# Nanobody design against the molecular chaperone DnaK

Target, DnaK (possibly a single domain): MAAIIGIDLGTTRSAVAHIKDGEPEIIENSEGERVTPSIVAFDDGERLVGKPAKNQMVTNEENTVKSIKRHMGEDYTVTLEGEEYTPQEISSMILQKLKQDAEDKIGEEVTKAVITVPAHFDDTQRQATKDAGEIAGLEVERILNEPTAASFFSIRIR

Starting nanobody, numbered sequentially along the chain: EVQLVESGGGLVEAGGSLRLSCVASGLTYSRFAMAWFRQVPGQEREFVSHISRSGDKTYYADSVKGRFTISRDNAKNAMYLQMNELKPDDTAVYYCAADLGPPKSVDNPSKYNFWGQGTQVTVSS

Predicted starting complex, target first:
Amino acid sequence: MAAIIGIDLGTTRSAVAHIKDGEPEIIENSEGERVTPSIVAFDDGERLVGKPAKNQMVTNEENTVKSIKRHMGEDYTVTLEGEEYTPQEISSMILQKLKQDAEDKIGEEVTKAVITVPAHFDDTQRQATKDAGEIAGLEVERILNEPTAASFFSIRIR
Amino acid sequence: EVQLVESGGGLVEAGGSLRLSCVASGLTYSRFAMAWFRQVPGQEREFVSHISRSGDKTYYADSVKGRFTISRDNAKNAMYLQMNELKPDDTAVYYCAADLGPPKSVDNPSKYNFWGQGTQVTVSS
Repeated sequence: MAAIIGIDLGTTRSAVAHIKDGEPEIIENSEGERVTPSIVAFDDGERLVGKPAKNQMVTNEENTVKSIKRHMGEDYTVTLEGEEYTPQEISSMILQKLKQDAEDKIGEEVTKAVITVPAHFDDTQRQATKDAGEIAGLEVERILNEPTAASFFSIRIR
Repeated sequence: EVQLVESGGGLVEAGGSLRLSCVASGLTYSRFAMAWFRQVPGQEREFVSHISRSGDKTYYADSVKGRFTISRDNAKNAMYLQMNELKPDDTAVYYCAADLGPPKSVDNPSKYNFWGQGTQVTVSS
């Protein structure tokens, strides 16, 4: 039985849900929270995502990335510990944490996802989002427009 | 779809050599650091070797250092493991793996998002 997750990959916060019988059930992350800050940091060769990344960003600004969704689809890179990363690569690190948190809670491997994007995202931005999912080890079944997904995620995340 | 495919495994006598290959598809291969792990049934995957995106940094488990050499050819989307002076203790299924970074903690299998299906290496005495 293949587990499917739904992901709201937001500019400041992200969330993941287990899709069961077509209904999302929000998954708490490894910190016991329903949302994960959309922040990635490298600290002396360790990858930090979410709350751990947020907690150290003041002392590690040069190797901390926030709000990467604003650059999806752009010819843009950030430098973390001397290496350049694209927006879809940084986003994939957030997706990897959401995937791992989901696997830990569900107790089985997760390979498939639906991901939300703003309705106004163009084809390049949608492709970058799909690429981020693939880089994270997810088969992206669908890209959903946020107005549709917001009625599910916003209500159920609260 | 991202795929990693290993080849080059087989049966070899102790003291012999094998060269493993891992060919990647569905990735921008040059964007990934690559690694080899191995596994004996009933045991956890064991780190073997790691190579950075550019190939300028390599890491080896103590048990294989001096005998194994990792390399990569970004033009062919391929990574290799040259295994010399093979011992029966090297018998395992060998897996290639890929990750974007950062470069530390390379020996932790949880770091890697992409894995091959494995190729069997059997070293007889």

All structures, and all judgments of whether a change raised, lowered or preserved binding, were computed rather than measured.

## CDR1 and the nonpolar side chains of CDR3

The first candidate changed F to W at position 32, in CDR1, and its predicted binding was better than that of the starting design. F32 had only grazed the target's helical residue I135, whereas W32 rested against it. The larger ring probably covered more of this nonpolar side chain. A salt bridge between the binder's D99 and the target's R47 disappeared, but the candidate still became the template, the best design so far and the basis for further substitutions.

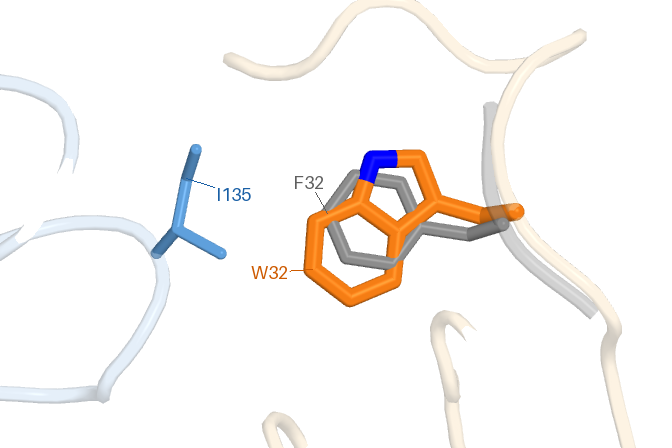
F to W at position 32 beside the target's I135, with the old side chain in gray, the new one in orange and target residues in blue. These views use one predicted model apiece and draw its polar contacts as dashes; the discussion ignores those that don't recur across predictions.

The next candidate combined P to Y at position 102 with F to I at position 114, both in CDR3, and predicted binding fell sharply. In the template, P102 sat against the target's F42, G45, E46 and R47, while F114 leaned on I135. The candidate could not be placed reliably on the target, so its contacts were unknown and the loss could not be assigned to either substitution. The template was kept.

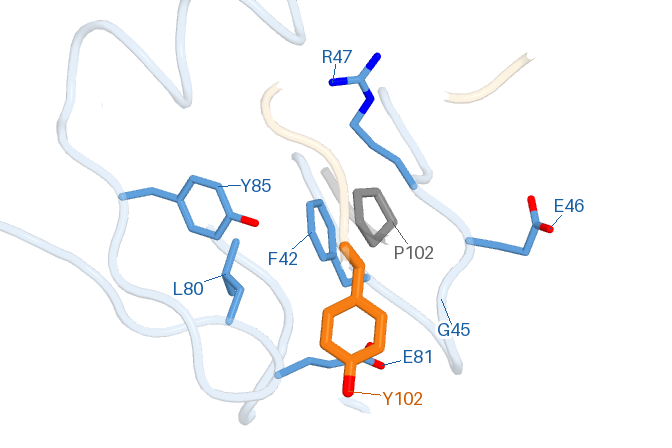
P to Y at position 102, with the target's F42, G45, E46, R47, L80, E81 and Y85.

Modelling F to W at position 114 suggested poorer binding than the template's. The tryptophan lay against the target's I135 just as the phenylalanine had, and two salt bridges appeared elsewhere, from the binder's R53 to the target's E89 and from the binder's D99 to the target's R47. These contacts did not explain the decline. F114 was retained.

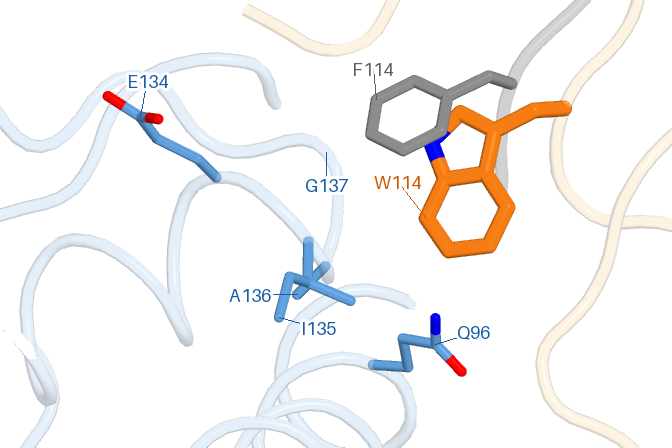
F to W at position 114, with the target's Q96 and residues E134 to G137.

With L to H at position 100, in CDR3, predicted binding strength was lower than for the template. L100 had fitted against the target's helical residues E89, M93 and I135, and its backbone had hydrogen-bonded to the target's Y85. Histidine kept the contacts with E89 and I135 but lost the other two, and the binder's neighboring G101 lost its backbone hydrogen bond to the target's R47. A flat, polar ring may have suited this partly nonpolar site less well than leucine, which stayed.

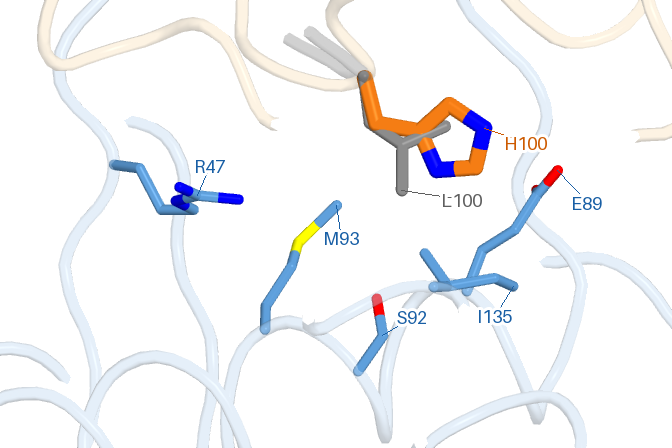
L to H at position 100, among the target's R47, E89, S92, M93 and I135.

## The Q96 to D104 helix and the edges of the interface

On the predictions, S to R at position 110, in CDR3, was a gain for binding. Serine had made no lasting contact with the target. Arginine lay along the target's Q100, shared hydrogen bonds with it involving the backbone of each residue, and formed salt bridges with the target's E103 and D104. A long, positively charged side chain plausibly suited these two acids, which were adjacent on a helix. The binder's K111 also gained a backbone hydrogen bond to the target's Q96, and its F114 came against the target's E134. This candidate, carrying W32 and R110, became the template.

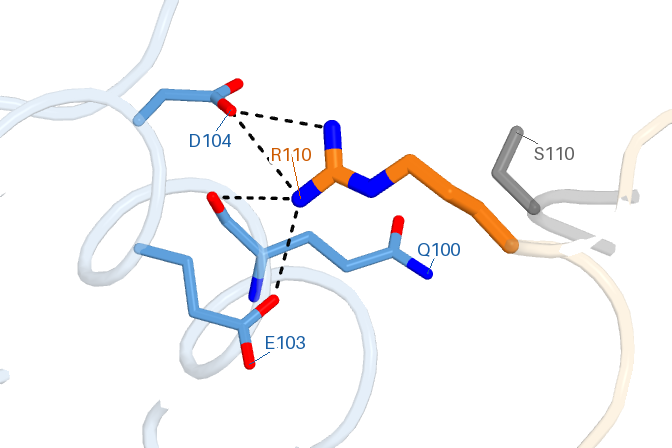
S to R at position 110, with the target's Q100, E103 and D104.

A candidate with Y to F at position 29, in CDR1, and K to L at position 111, in CDR3, was predicted to bind about as well as the template. Neither residue at position 29 engaged the target steadily. L111 made the same hydrogen bond to the target's Q96 as K111, as was reasonable for a bond made through the backbone. The binder's F114 lost touch with the target's E134. Neither substitution was adopted from this candidate.

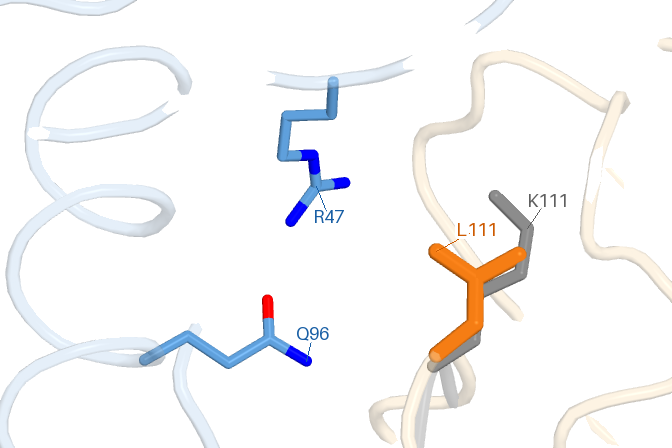
K to L at position 111, near the target's R47 and Q96.

When Y to F at position 29 was paired with V to A at position 106, in CDR3, predicted binding went up. Neither position made a persistent target contact before or after. Elsewhere, the binder's K104 lost a hydrogen bond to the backbone of the target's D44, and the contact between F114 and the target's E134 was lost, so the contacts offered no explanation. An effect on loop shape was conceivable, but neither substitution was tested alone. Both joined W32 and R110 in the new template.

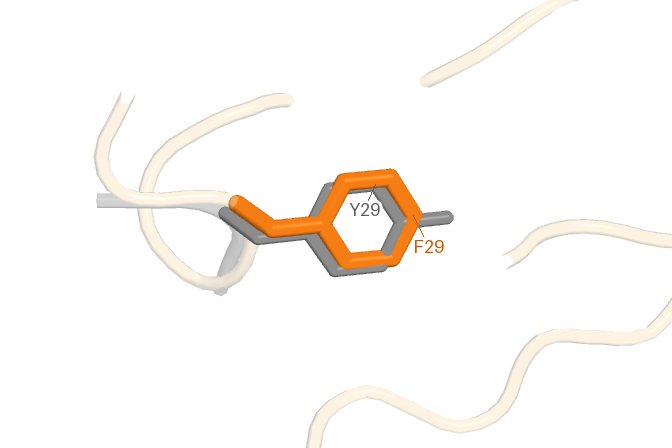
Y to F at position 29, with no target residue close enough to be drawn.

## The F42 to R47 patch

Modelling P to S at position 102 pointed to much poorer binding. Proline had nestled against the target's strand residues F42, E46 and R47 and its loop residue G45. Serine replaced all of this with a hydrogen bond to the backbone of G45. The binder's L100 picked up a contact with the target's I135, but G101 lost its backbone hydrogen bond to the target's R47. The new polar bond apparently could not make up for the fit of the proline ring, and the template stood.

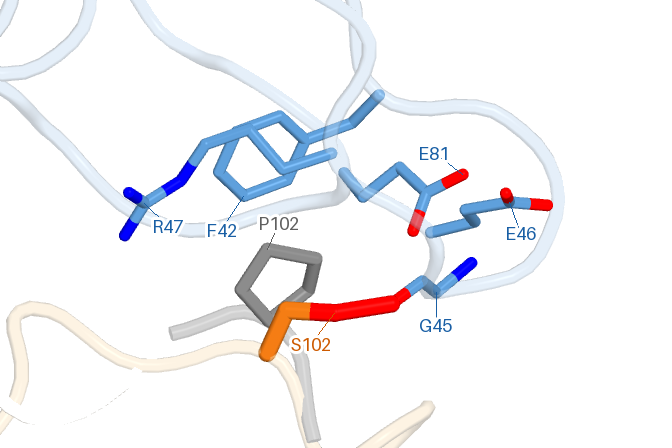
P to S at position 102, with the target's F42, G45, E46, R47 and E81.

For P to L at position 102, computed binding strength was far below the template's. Leucine still touched the target's F42 and reached E81, but it left G45, E46 and R47. The binder's G101 again lost its bond to R47. Farther away, its R31 no longer lay against the target's E89 and its R110 lost the salt bridge to the target's E103, although F114 gained contact with the target's G137. Since both a small polar residue and a larger nonpolar one fared badly, proline probably contributed a particular shape and a restrained backbone. It was kept.

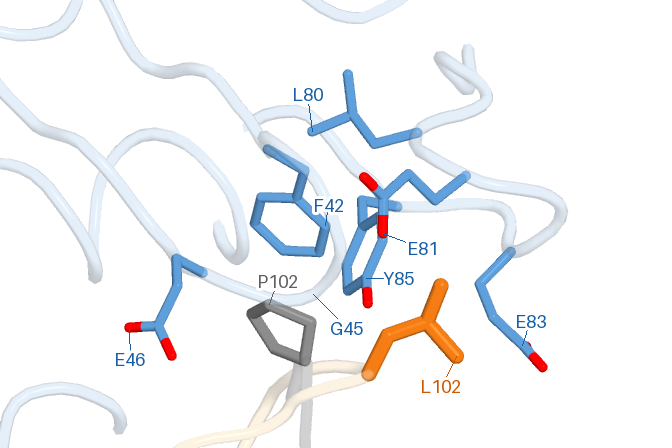
L in place of P at position 102, with the target's F42, G45, E46, L80, E81, E83 and Y85.

## The surface around M93 and I135

Taken alone, F to I at position 114 was a large predicted loss for binding. Phenylalanine had pressed against the target's I135, while the shorter isoleucine only brushed E134 and I135. The binder's R53 also lost its hydrogen bond to the backbone of the target's E84. The binder's N113 gained contacts with the target's Q96 and the salt bridge from D99 to the target's R47 returned, but the template was unchanged. Together with the tryptophan result, this suggested that position 114 favored an aromatic ring of about phenylalanine's size.

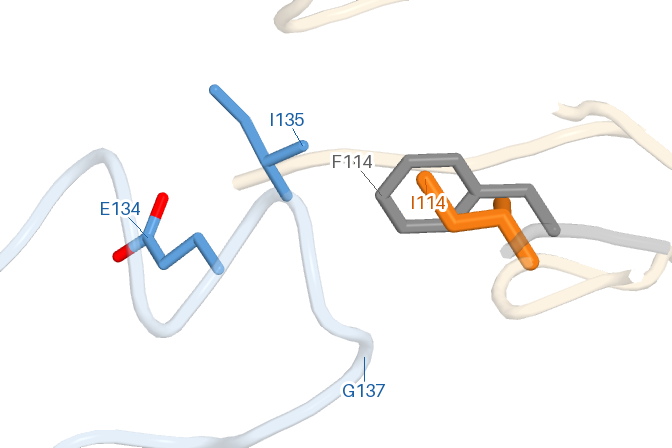
F to I at position 114, with the target's E134, I135 and G137.

The candidate with L to S at position 100 and P to T at position 103, both in CDR3, had much weaker predicted binding than the template. Serine gave up leucine's backbone hydrogen bond to the target's Y85 and its close fit with E89 and M93, making only glancing contact with R47, Y85 and M93. Position 103 skimmed the target's G45 with either residue. The binder's G101 lost its bond to the target's R47, and R31 its close contact with the target's E89, although D99, N113 and F114 each gained a contact. The larger contact changes were at position 100, but the two effects were not separated. Both substitutions were dropped.

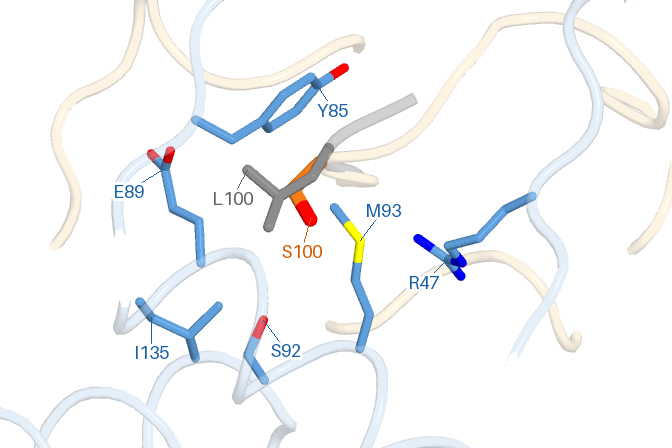
L to S at position 100, among the target's R47, Y85, E89, S92, M93 and I135.

When L to H at position 100 was repeated on the current template, predicted binding dropped steeply. Histidine touched only the target's E89, losing M93 and the backbone hydrogen bond to Y85. The binder's G101 again lost its bond to the target's R47, and R31 no longer rested against E89. Seeing this on two templates supported the inference that leucine helped seat the adjoining CDR3 backbone, and L100 remained.

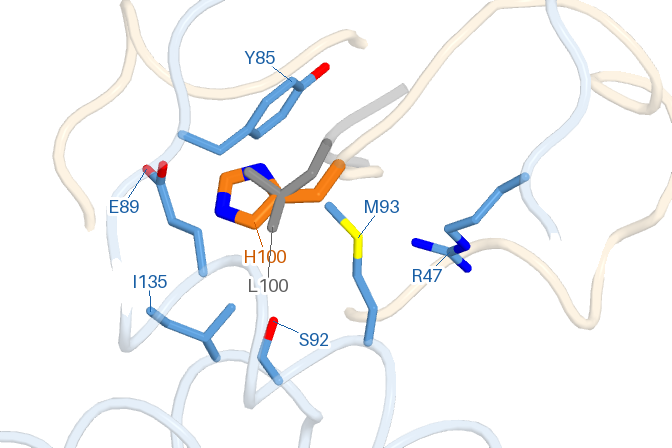
L to H at position 100, with the target's R47, Y85, E89, S92, M93 and I135.

Modelling L to V at position 100 together with N to V at position 113, in CDR3, indicated poorer binding. V100 kept contact with the target's M93 but lost E89 and the bond to Y85. N113 had hydrogen-bonded to the backbone of the target's I135, whereas V113, lacking a polar group, lay against Q96 and A136. The binder's F114 shifted from the target's I135 to G137 and R31 lost close contact with the target's E89, while D99 regained its salt bridge. Either substitution could have caused the decline, and neither was kept.

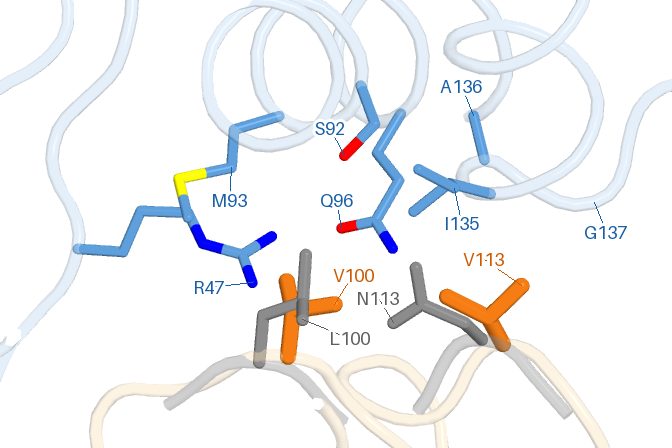
L to V at position 100 and N to V at position 113, with the target's R47, S92, M93, Q96, I135, A136 and G137.

With L to M at position 100 and R to F at position 110, predicted binding strength was far lower than the template's. Methionine preserved the contacts with the target's E89 and M93 and lay against Y85, though without the backbone hydrogen bond. Phenylalanine only grazed the target's Q96 and Q100, giving up arginine's hydrogen bonds and both salt bridges. The binder's R53, N113 and F114 each gained a contact. Removing a positive charge beside two acids was a plausible cost, but methionine's share was unknown. The template was retained.

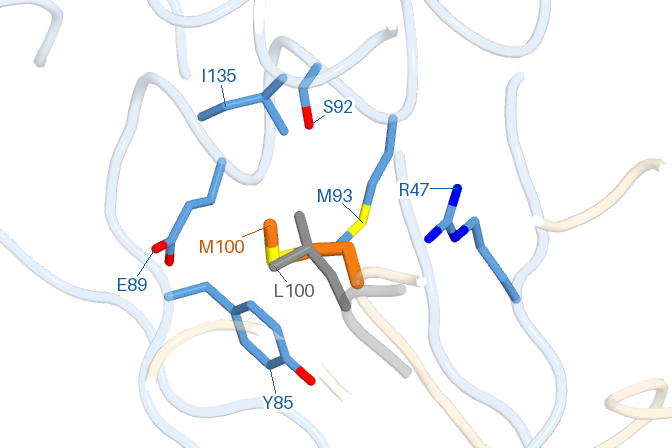
L to M at position 100, among the target's R47, Y85, E89, S92, M93 and I135.

## The D44 and G45 loop

By computation, K to I at position 104, in CDR3, was a loss for binding. Isoleucine kept lysine's contact with the target's G45 and the hydrogen bond between their backbones, but it could not form the salt bridge to the target's D44. That charge pair therefore seemed useful, and the return of the bridge from the binder's D99 to the target's R47 did not offset its removal. K104 stayed.

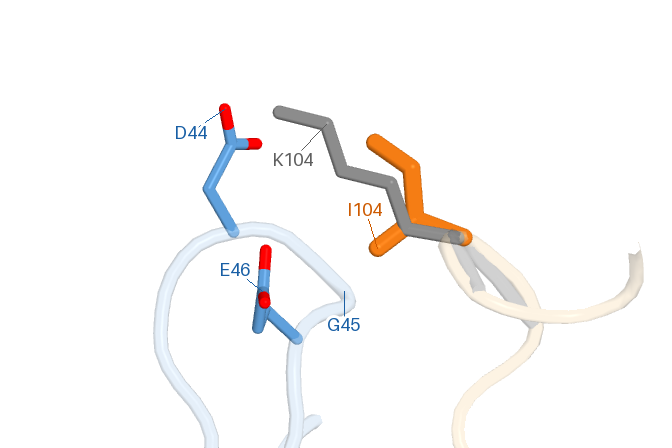
K to I at position 104, beside the target's D44, G45 and E46.

## What the predictions favored for DnaK

The best design carried Y to F at position 29, F to W at position 32, V to A at position 106 and S to R at position 110. It was predicted to bind far better than the starting design, with a confidently modelled interface.

Final sequence: EVQLVESGGGLVEAGGSLRLSCVASGLTFSRWAMAWFRQVPGQEREFVSHISRSGDKTYYADSVKGRFTISRDNAKNAMYLQMNELKPDDTAVYYCAADLGPPKSADNPRKYNFWGQGTQVTVSS

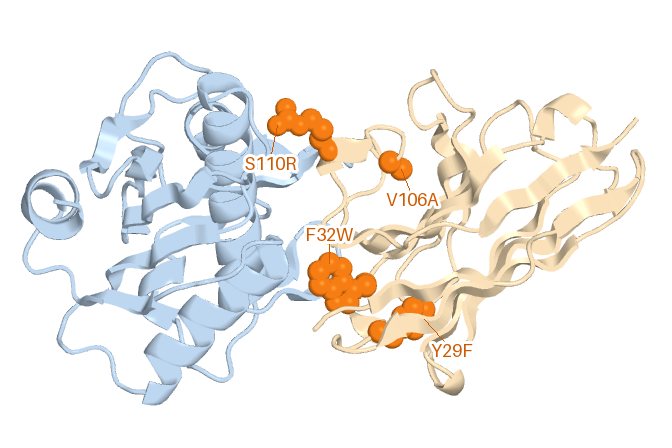
The final complex, with the target in pale blue, the binder in pale orange and the side chains that differ from the start as orange spheres.

The predictions favored a closely fitting CDR3, with leucine at position 100 against the target's E89 and M93 and proline at position 102 against its F42 and G45 to R47. This arrangement came with backbone hydrogen bonds from the binder's L100 and G101 to the target's Y85 and R47. The target's I135 was best served by two aromatic residues, tryptophan at position 32 and phenylalanine at position 114.

Around these, the models favored positive side chains facing the target's acids: arginine at position 110 for E103 and D104, and lysine at position 104 for D44. The binder's R31 and R53 paired similarly with the target's E89 and E83, although neither was varied.

The changes to avoid, on these predictions, were replacing L100 or P102, exchanging F114 for a larger ring or a shorter branched side chain, and removing the charge at position 104 or, less certainly, 110. An extra salt bridge was not by itself a sign of progress, since the one between the binder's D99 and the target's R47 reappeared only in candidates predicted to bind less well than their template.